Minibinder variants against a bacterial GYD domain-containing protein

The binder covers a mostly helical surface of a bacterial GYD domain-containing protein. Alanines, leucines and a phenylalanine form a nonpolar patch there, with a histidine and a glutamate toward one end and lysines toward the other.

Target sequence: MNTYVALLNFTQQGLTNMHESPHRASAFRAAAKKSGCKVQHLLWTMGAHDGVIVFQAKEDAAATGLMMSLSALGNVHTSTMRAFDAAEFTALVEKAPKM

Starting binder, 94 residues: SNAHLDELKGVFDKEMDAFIEYAAKNKVPDNNLPFALASHVEKSKAVKKLSKKWAKDKKFKSAREAEDALVKIFDKILMEIDFDKVEKKVKAAS

Here is the predicted structure of the unmutated complex.
């Protein structure tokens, strides 16, 4: 399973309907489960972003499809990153060209 | 509590048939079914009435505790729904 980090910012629509945000998070968890994804963390944040989701998916297509479904609701903009743990990162470093 | 869980489950059960008909008629994409159902139930008169009832329920220490319980129980019910079965019912109603 691959790990992904999504950074979220409310759209104007999302700010207007902010009271619905906890129920939208529940719907996201259910949509993730239906798509074979596993939500590790789902948090509302302060600063440059309004939320963060750390989740796992088997492949990029599943992660992208889930995030597209969330974005299509119009309440958040998302910026999604592929993430690597220490072992995965070490393996990537070992494969990097030596310069 | 079990009583609060049963009340909110009753709302989901009552709204499910109407939701399936809505989803079939409007060709709601399969991956959107959890989002669409959550929105349908959350906006229902039944949930709004239940939210007001729980806000006055003395078994809760405060209106905030009542709302926190509603969110938690809503999440539990939604996560227990078999959306593959919901999808099949939507296709059958199409």
């Amino acid at each position: 399973m691959n790990t992904y980090v999504a950074l979220l910012n409310f759209t104007q629509q999302g700010l207007t309907n902010m009271h619905e945000s906890p129920h939208r998070a529940s719907a996201f968890r259910a949509a993730a489960k239906k798509s074979g994804c596993k939500v590790q963390h789902l948090l509302w944040t302060m600063g440059a972003h309004d939320g963060v989701i750390v989740f796992q998916a088997k492949e990029d297509a599943a992660a992208t499809g889930l995030m597209m479904s969330l974005s299509a609701l119009g309440n958040v903009h998302t910026s999604t990153m592929r993430a690597f743990d220490a072992a995965e990162f070490t393996a990537l470093v070992e494969k990097a060209p030596k310069m | 509590s079990n009583a609060h869980l049963d009340e909110l489950k009753g709302v989901f059960d009552k709204e499910m048939d109407a939701f399936i008909e809505y989803a079939a008629k409007n060709k709601v994409p399969d991956n959107n079914l959890p989002f669409a159902l959550a929105s349908h139930v959350e906006k229902s008169k039944a949930v709004k009435k239940l939210s007001k009832k729980w806000a006055k329920d003395k078994k809760f220490k405060s209106a905030r505790e009542a709302e926190d319980a509603l969110v938690k129980i809503f999440d539990k019910i939604l996560m227990e729904i078999d959306f593959d079965k919901v999808e099949k019912k939507v296709k059958a109603a199409s």

In the starting design, binder helix 2 sets F35 against the patch, at target A27, F28, A31, L70 and L73. Helix 4 runs along the target from H23 to K33, and helix 5 meets target K34.

All structures and effects on binding are computed rather than measured, with a model's score for the interface deciding each comparison. Each design is made from the running best, initially the starting binder, and compared with it. Mutated positions always belong to the binder.

Design 1. The mutations are N to H at position 32, F to R at position 35 and L to Q at position 78. The design is far inferior by the score, and the model cannot place it reliably. F35 covered the nonpolar patch and L78 lay against target S26. Burying arginine's charge in the patch is a plausible cost, though the three effects cannot be separated.

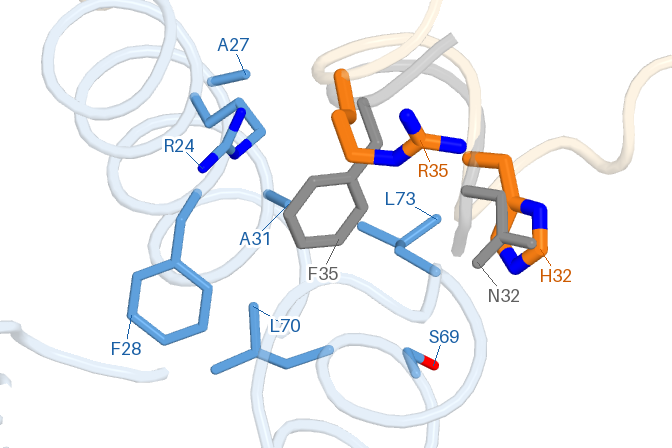
F to R at position 35 and N to H at position 32 near target F28, S69 and L73, with old side chains gray, new ones orange and target residues blue. In every panel, a dashed line is a polar contact in that particular model; the text follows the consensus of the predictions, so the two can differ.

Design 2. Changing P to F at position 34 and F to E at position 83 makes the binder far inferior by the score. P34 fitted against target A30, A31 and K34, and F83 against K34. The variant's placement is uncertain, so crowding at 34 and lost nonpolar contact at 83 are only possible explanations.

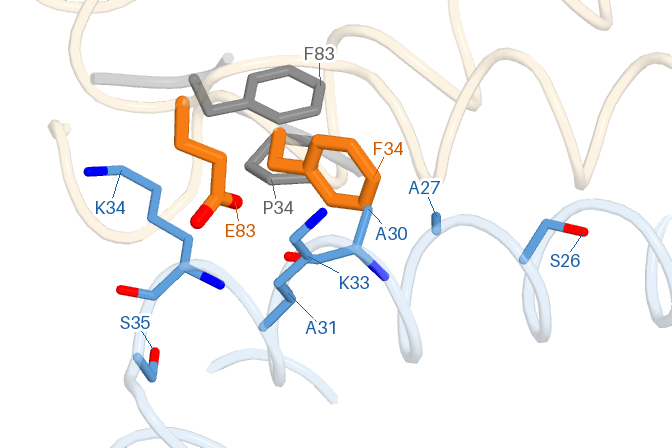
P to F at position 34 and F to E at position 83, laid onto the earlier pose beside target A30, A31 and K34.

Design 3. This design combines F to W at position 35, D to N at position 75 and L to V at position 78. By the score it is greatly inferior, and no dependable complex emerges. D75 and L78 both met target S26, the aspartate through a hydrogen bond. Those contacts may suffer, or tryptophan may be too bulky for the patch.

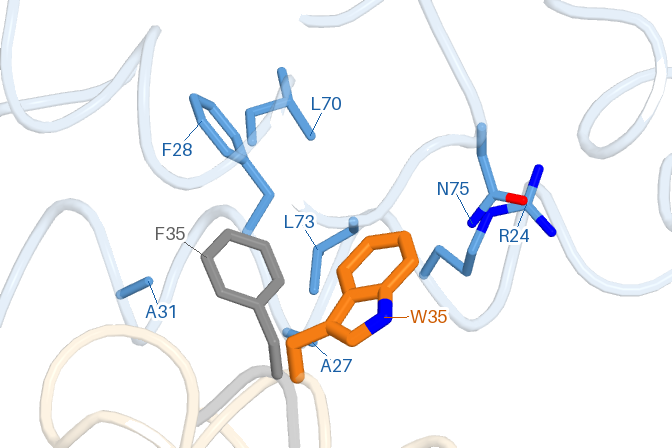
F to W at position 35, with target A27, F28, A31 and L73.

Design 4. With P to R at position 34, F to M at position 35 and E to W at position 87, the design is far inferior by the score. Its new contacts cannot be assigned with confidence. It gives up the compact proline, the aromatic ring on the patch and a salt bridge to target K34, any of which could matter.

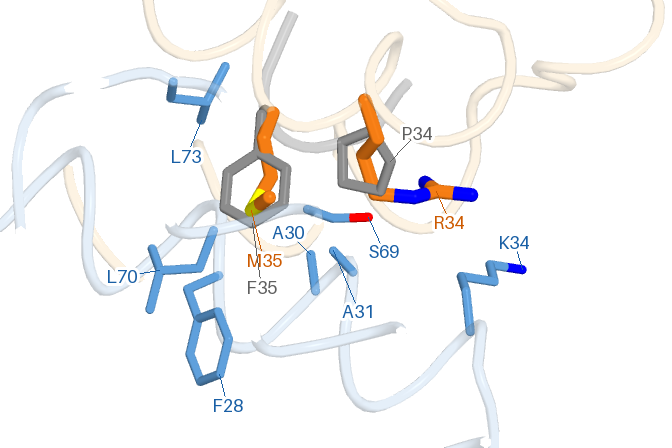
F to M at position 35 and P to R at position 34, with target F28, A30 and K34.

Design 5. The mutations F to E at position 35, F to M at position 74 and M to Y at position 79 prove far inferior by the score, leaving the binder's placement unresolved. F74 lay against target H23, and M79 against target R29, A30 and K33. One likely liability is the glutamate, whose charge would be poorly accommodated on the nonpolar patch.

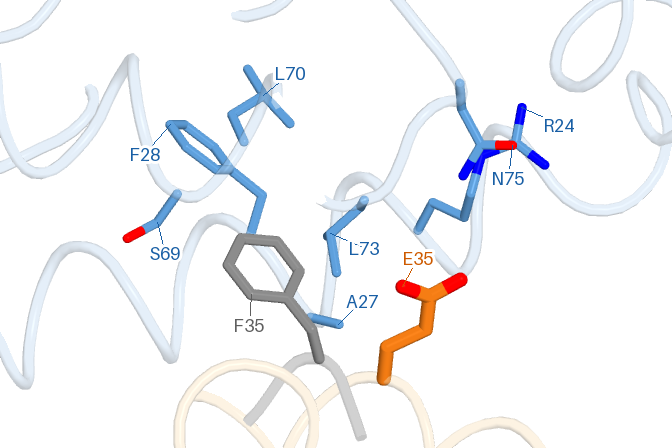
F to E at position 35, with target A27, F28, L70 and L73.

Design 6. N to R at position 31 and M to S at position 79 leave the score about level, and the starting binder remains the running best. Where N31 only brushed the target, R31 hydrogen-bonds to target S69. S79 loses methionine's packing but keeps the backbone hydrogen bond to target K33. The gain and loss may cancel, or both may be small.

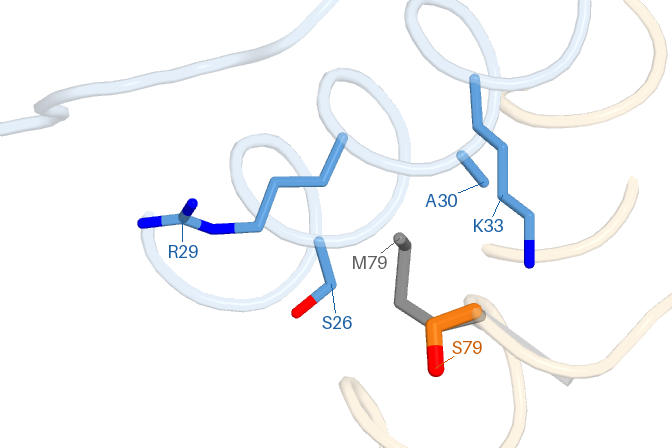
M to S at position 79, with target R29, A30 and K33.

Design 7. This one carries D to Q at position 30, F to Y at position 35 and M to S at position 79. It is superior by the score and becomes the running best. Y35 keeps the ring's contacts with the patch, though not with target S69. Q30 grazes target K34 as D30 did, and S79 again sheds packing. These contacts do not explain the gain.

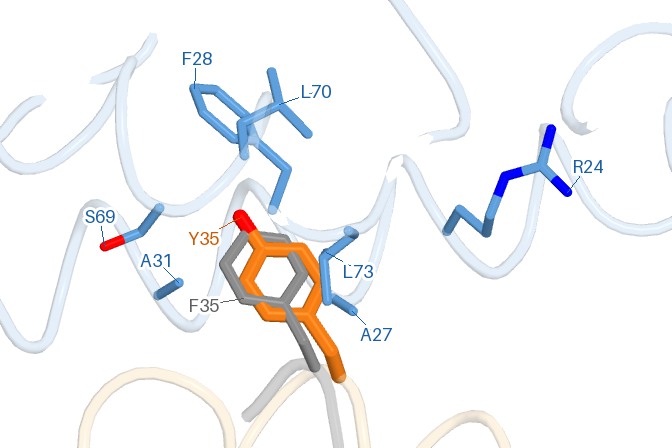
F to Y at position 35, with target A27, F28, A31, L70 and L73.

Design 8. Pairing Q to W at position 30 with F to S at position 74 gives a design far inferior by the score, with no trustworthy placement. Q30 was marginal to the interface, whereas F74 rested on target H23. Serine may be too small and polar to replace that ring, although the tryptophan could also be responsible.

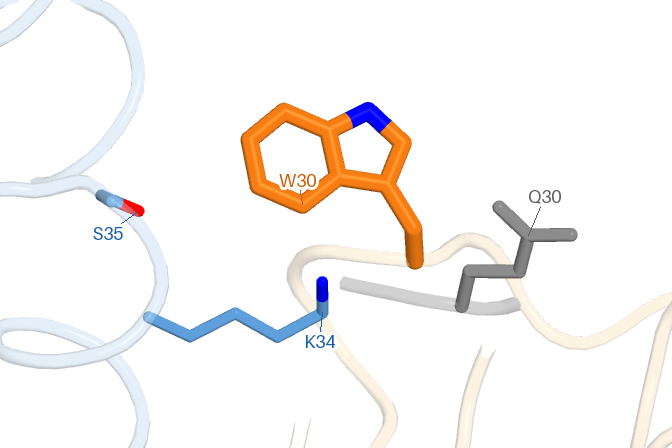
Q to W at position 30, with target K34 and S35.

Design 9. V to Y at position 47 comes with S to M at position 79. The result is superior by the score, and both mutations join the running best. V47 had no lasting contact, but Y47 reaches from helix 3 to hydrogen-bond with target H23. M79 regains its packing against target R29, A30 and K33. Either addition could account for the improvement.

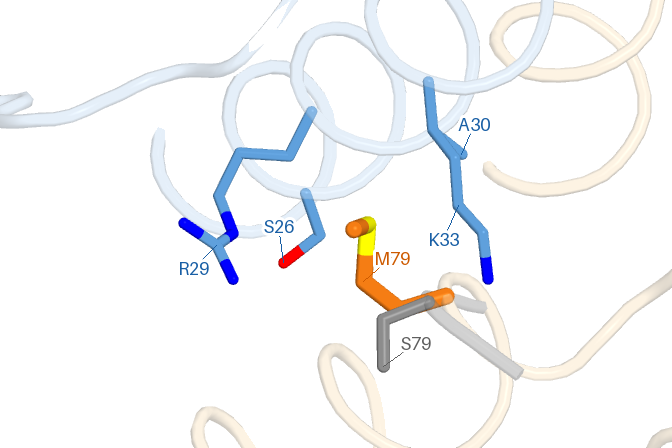
S to M at position 79, with target R29, A30 and K33.

Design 10. The mutations are N to L at position 32 and E to D at position 87, and the score rates them far inferior. L32 gains contact with target S69, but D87 loses the salt bridge to target K34, and binder F83 comes away from target A30 and K34. Aspartate keeps the charge but is one methylene shorter, which suggests that reach matters here.

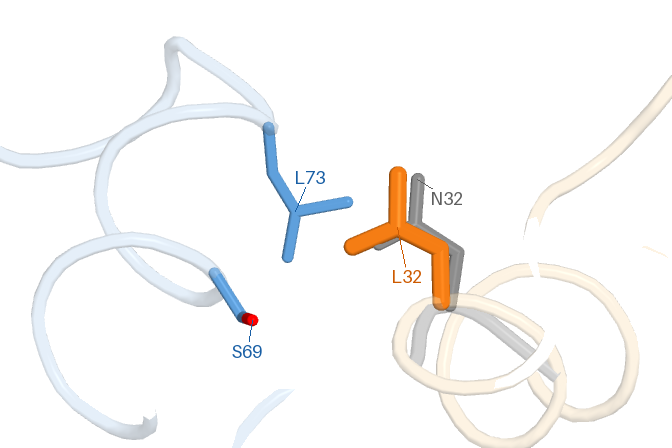
N to L at position 32, with target S69 and L73.

Design 11. Together, F to S at position 74, D to F at position 75 and E to S at position 87 are far inferior by the score. The modelled complex is too uncertain to read. In the running best, F74 meets target H23, D75 bonds to target S26 and R29, and E87 pairs with target K34. Removing both acids probably spoils the charge match with this basic helix.

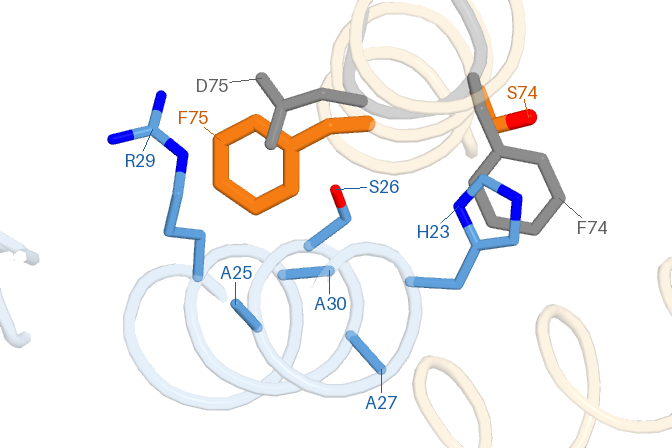
D to F at position 75 and F to S at position 74, laid onto the earlier pose beside target H23, S26 and R29.

Design 12. This design changes E to F at position 42, K to D at position 43 and D to I at position 84. It is inferior by the score. F42 removes a negative charge near target E20 and adds contact with target H19, while binder S39 gains a hydrogen bond to E20. However, D43 puts another acid beside that glutamate, and I84 cannot form the salt bridge to target K34. These costs seem to outweigh the gains.

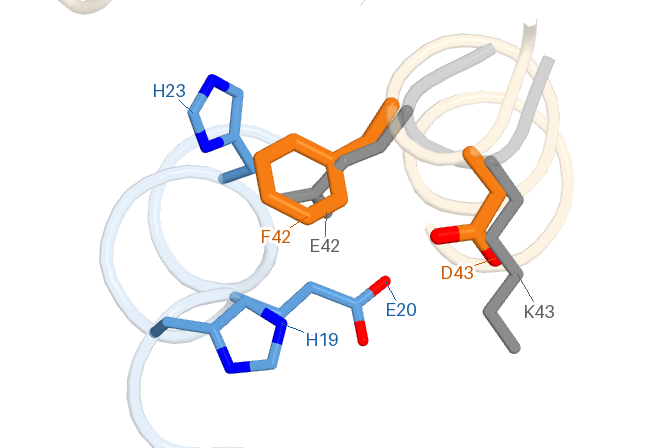
E to F at position 42 and K to D at position 43, with target H19, E20 and H23.

Design 13. After M to N at position 79 and D to Q at position 84, the binder is inferior by the score. N79 adds hydrogen bonds to the target backbone at S26 and A30 but no longer packs against K33. Q84 loses the salt bridge to target K34. Design 12 shares that loss, suggesting that the acid is useful, although neither design isolates it.

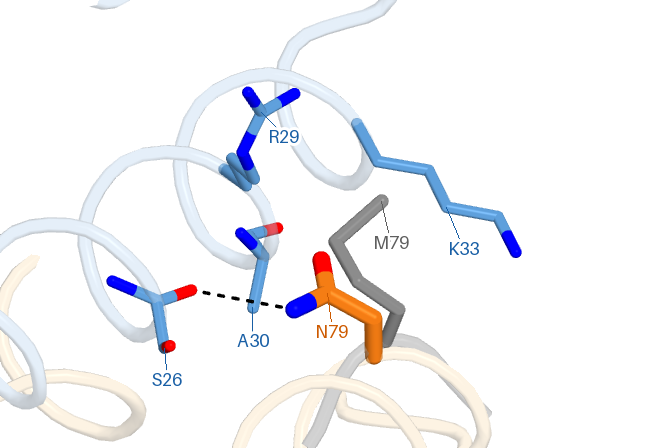
M to N at position 79, with target S26, R29, A30 and K33.

Design 14. Y to L at position 35 and Y to V at position 47 yield a design greatly inferior by the score. L35 touches target R24, A27 and L73 but loses F28, A31 and L70, and V47 cannot hydrogen-bond to target H23. Other contacts rearrange, and binder D75 loses its salt bridge to target R29. Since earlier running bests had V47, the missing ring at 35 is the likelier cause.

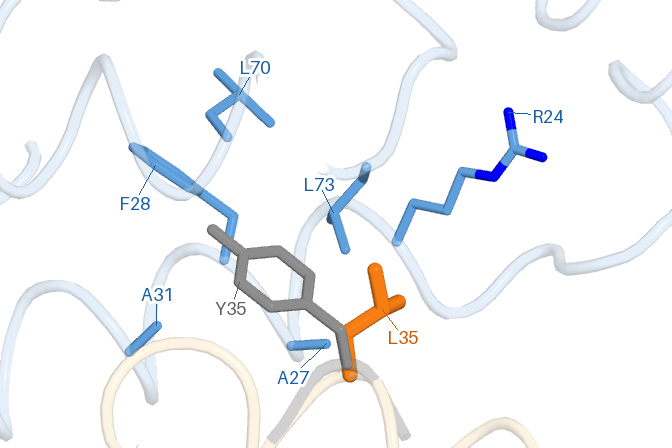
Y to L at position 35, with target R24, A27, F28 and L73.

Design 15. Here the mutations are Y to K at position 47 and F to Y at position 83. By the score the design is far inferior, and its position on the target is unclear. Lysine replaces the tyrosine that bonded to target H23, and the added hydroxyl at 83 may fit poorly where the ring met target A30 and K34.

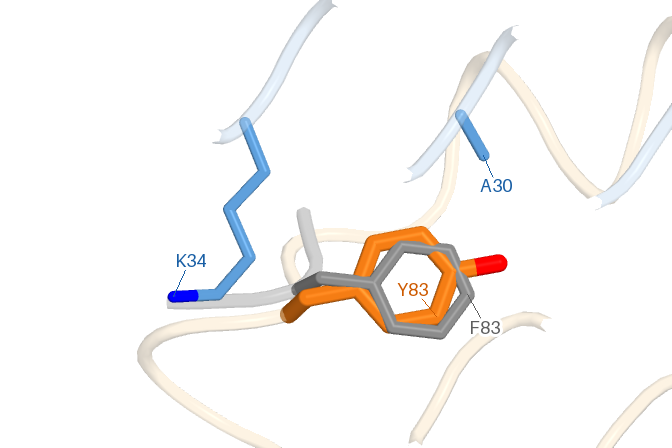
F to Y at position 83, with target A30 and K34.

Design 16. Combining E to S at position 42, A to Y at position 66 and M to D at position 79 is far inferior by the score. S42 scarcely reaches target H23, and binder Y47 loses its hydrogen bond there. Position 66 stays off the interface. D79 trades packing for a salt bridge to target K33, which apparently fails to offset the losses.

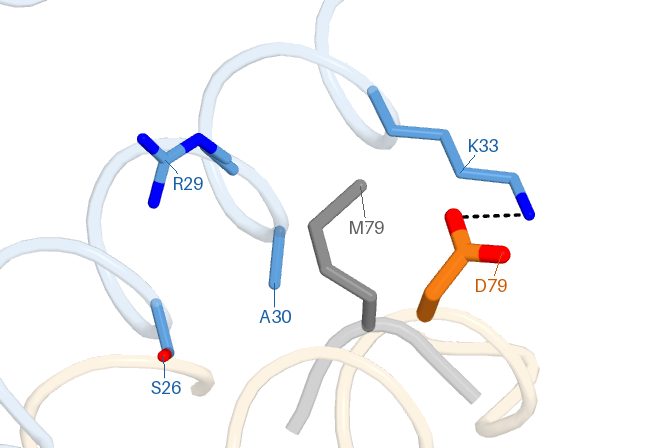
M to D at position 79, with target R29, A30 and K33.

Design 17. The design with N to H at position 31, F to W at position 83 and E to L at position 87 is far inferior by the score. H31 settles against target S69, but W83 loses target A30 while keeping K34, and L87 forfeits the salt bridge. As in design 10, a new contact at S69 does not seem to compensate for loosening helix 5.

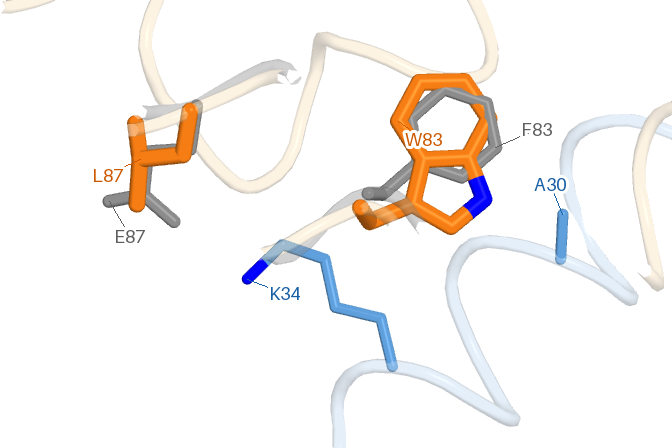
F to W at position 83 and E to L at position 87, with target A30 and K34.

Design 18. Y to H at position 35, V to F at position 71 and M to E at position 79 make a design far inferior by the score, with no reliable modelled complex. Histidine is smaller and more polar than tyrosine and may cover the patch poorly. Phenylalanine could crowd target P22, where V71 sat, and glutamate may not reproduce methionine's packing.

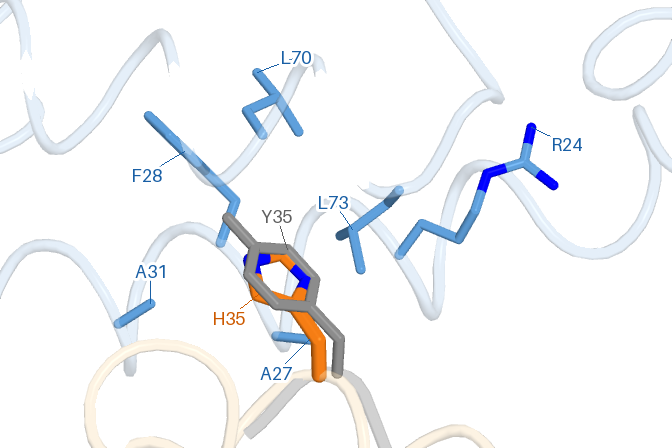
Y to H at position 35, with target A27, F28, A31 and L73.

Design 19. The mutations are Q to E at position 30, F to L at position 74 and M to F at position 79. The design is superior by the score and becomes the running best. E30 just reaches target K34, and L74 keeps contact with target H23. F79 lies against target R29 and K33, retaining the backbone hydrogen bond but losing A30. Target H23 now hydrogen-bonds to binder E42 and E67 instead of Y47, and E42 no longer presses against target E20. This rearrangement may help, but no single mutation can be credited.

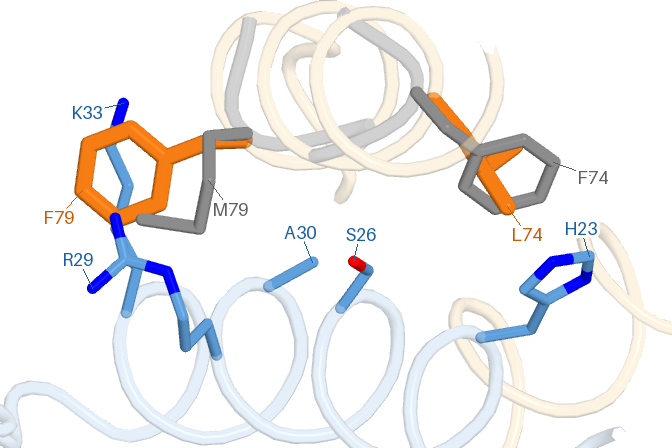
M to F at position 79 and F to L at position 74, with target H23, R29 and K33.

Design 19 is the overall best, far superior to the start by the score, and its interface is predicted with confidence. It differs from the start in having E30, Y35, Y47, L74 and F79.

Final sequence: SNAHLDELKGVFDKEMDAFIEYAAKNKVPENNLPYALASHVEKSKAYKKLSKKWAKDKKFKSAREAEDALVKILDKILFEIDFDKVEKKVKAAS

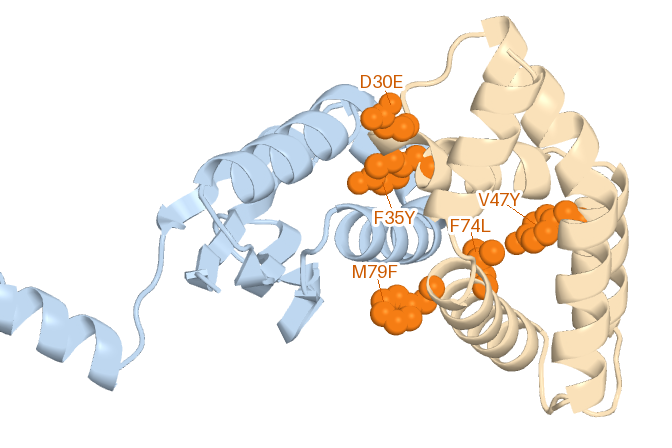
The final complex, with the target pale blue, the binder pale orange and side chains that differ from the start as orange spheres.

The predictions favor a six-membered aromatic ring, tyrosine or phenylalanine, at binder position 35, covering target A27, F28, A31 and L73, with a compact proline beside it at 34. Designs with charged or aliphatic residues, histidine or tryptophan at 35 all fare much worse, though each carries other mutations too.

Along the target helix, the predictions favor leucine or phenylalanine at binder 74 against target H23, with hydrogen-bond partners such as binder E42 and E67 nearby. Binder V71 and L78 supply nonpolar packing, and D75 engages target S26 and R29. Position 79 tolerates serine, but the best designs lay methionine or phenylalanine against target R29 and K33.

Around target K34, the favored arrangement is phenylalanine at 83, aspartate at 84 and glutamate at 87. On these predictions, the things to avoid are removing those acids, shortening the one at 87, replacing the phenyl ring at 83, putting serine at 74 and bringing charge onto the nonpolar patch.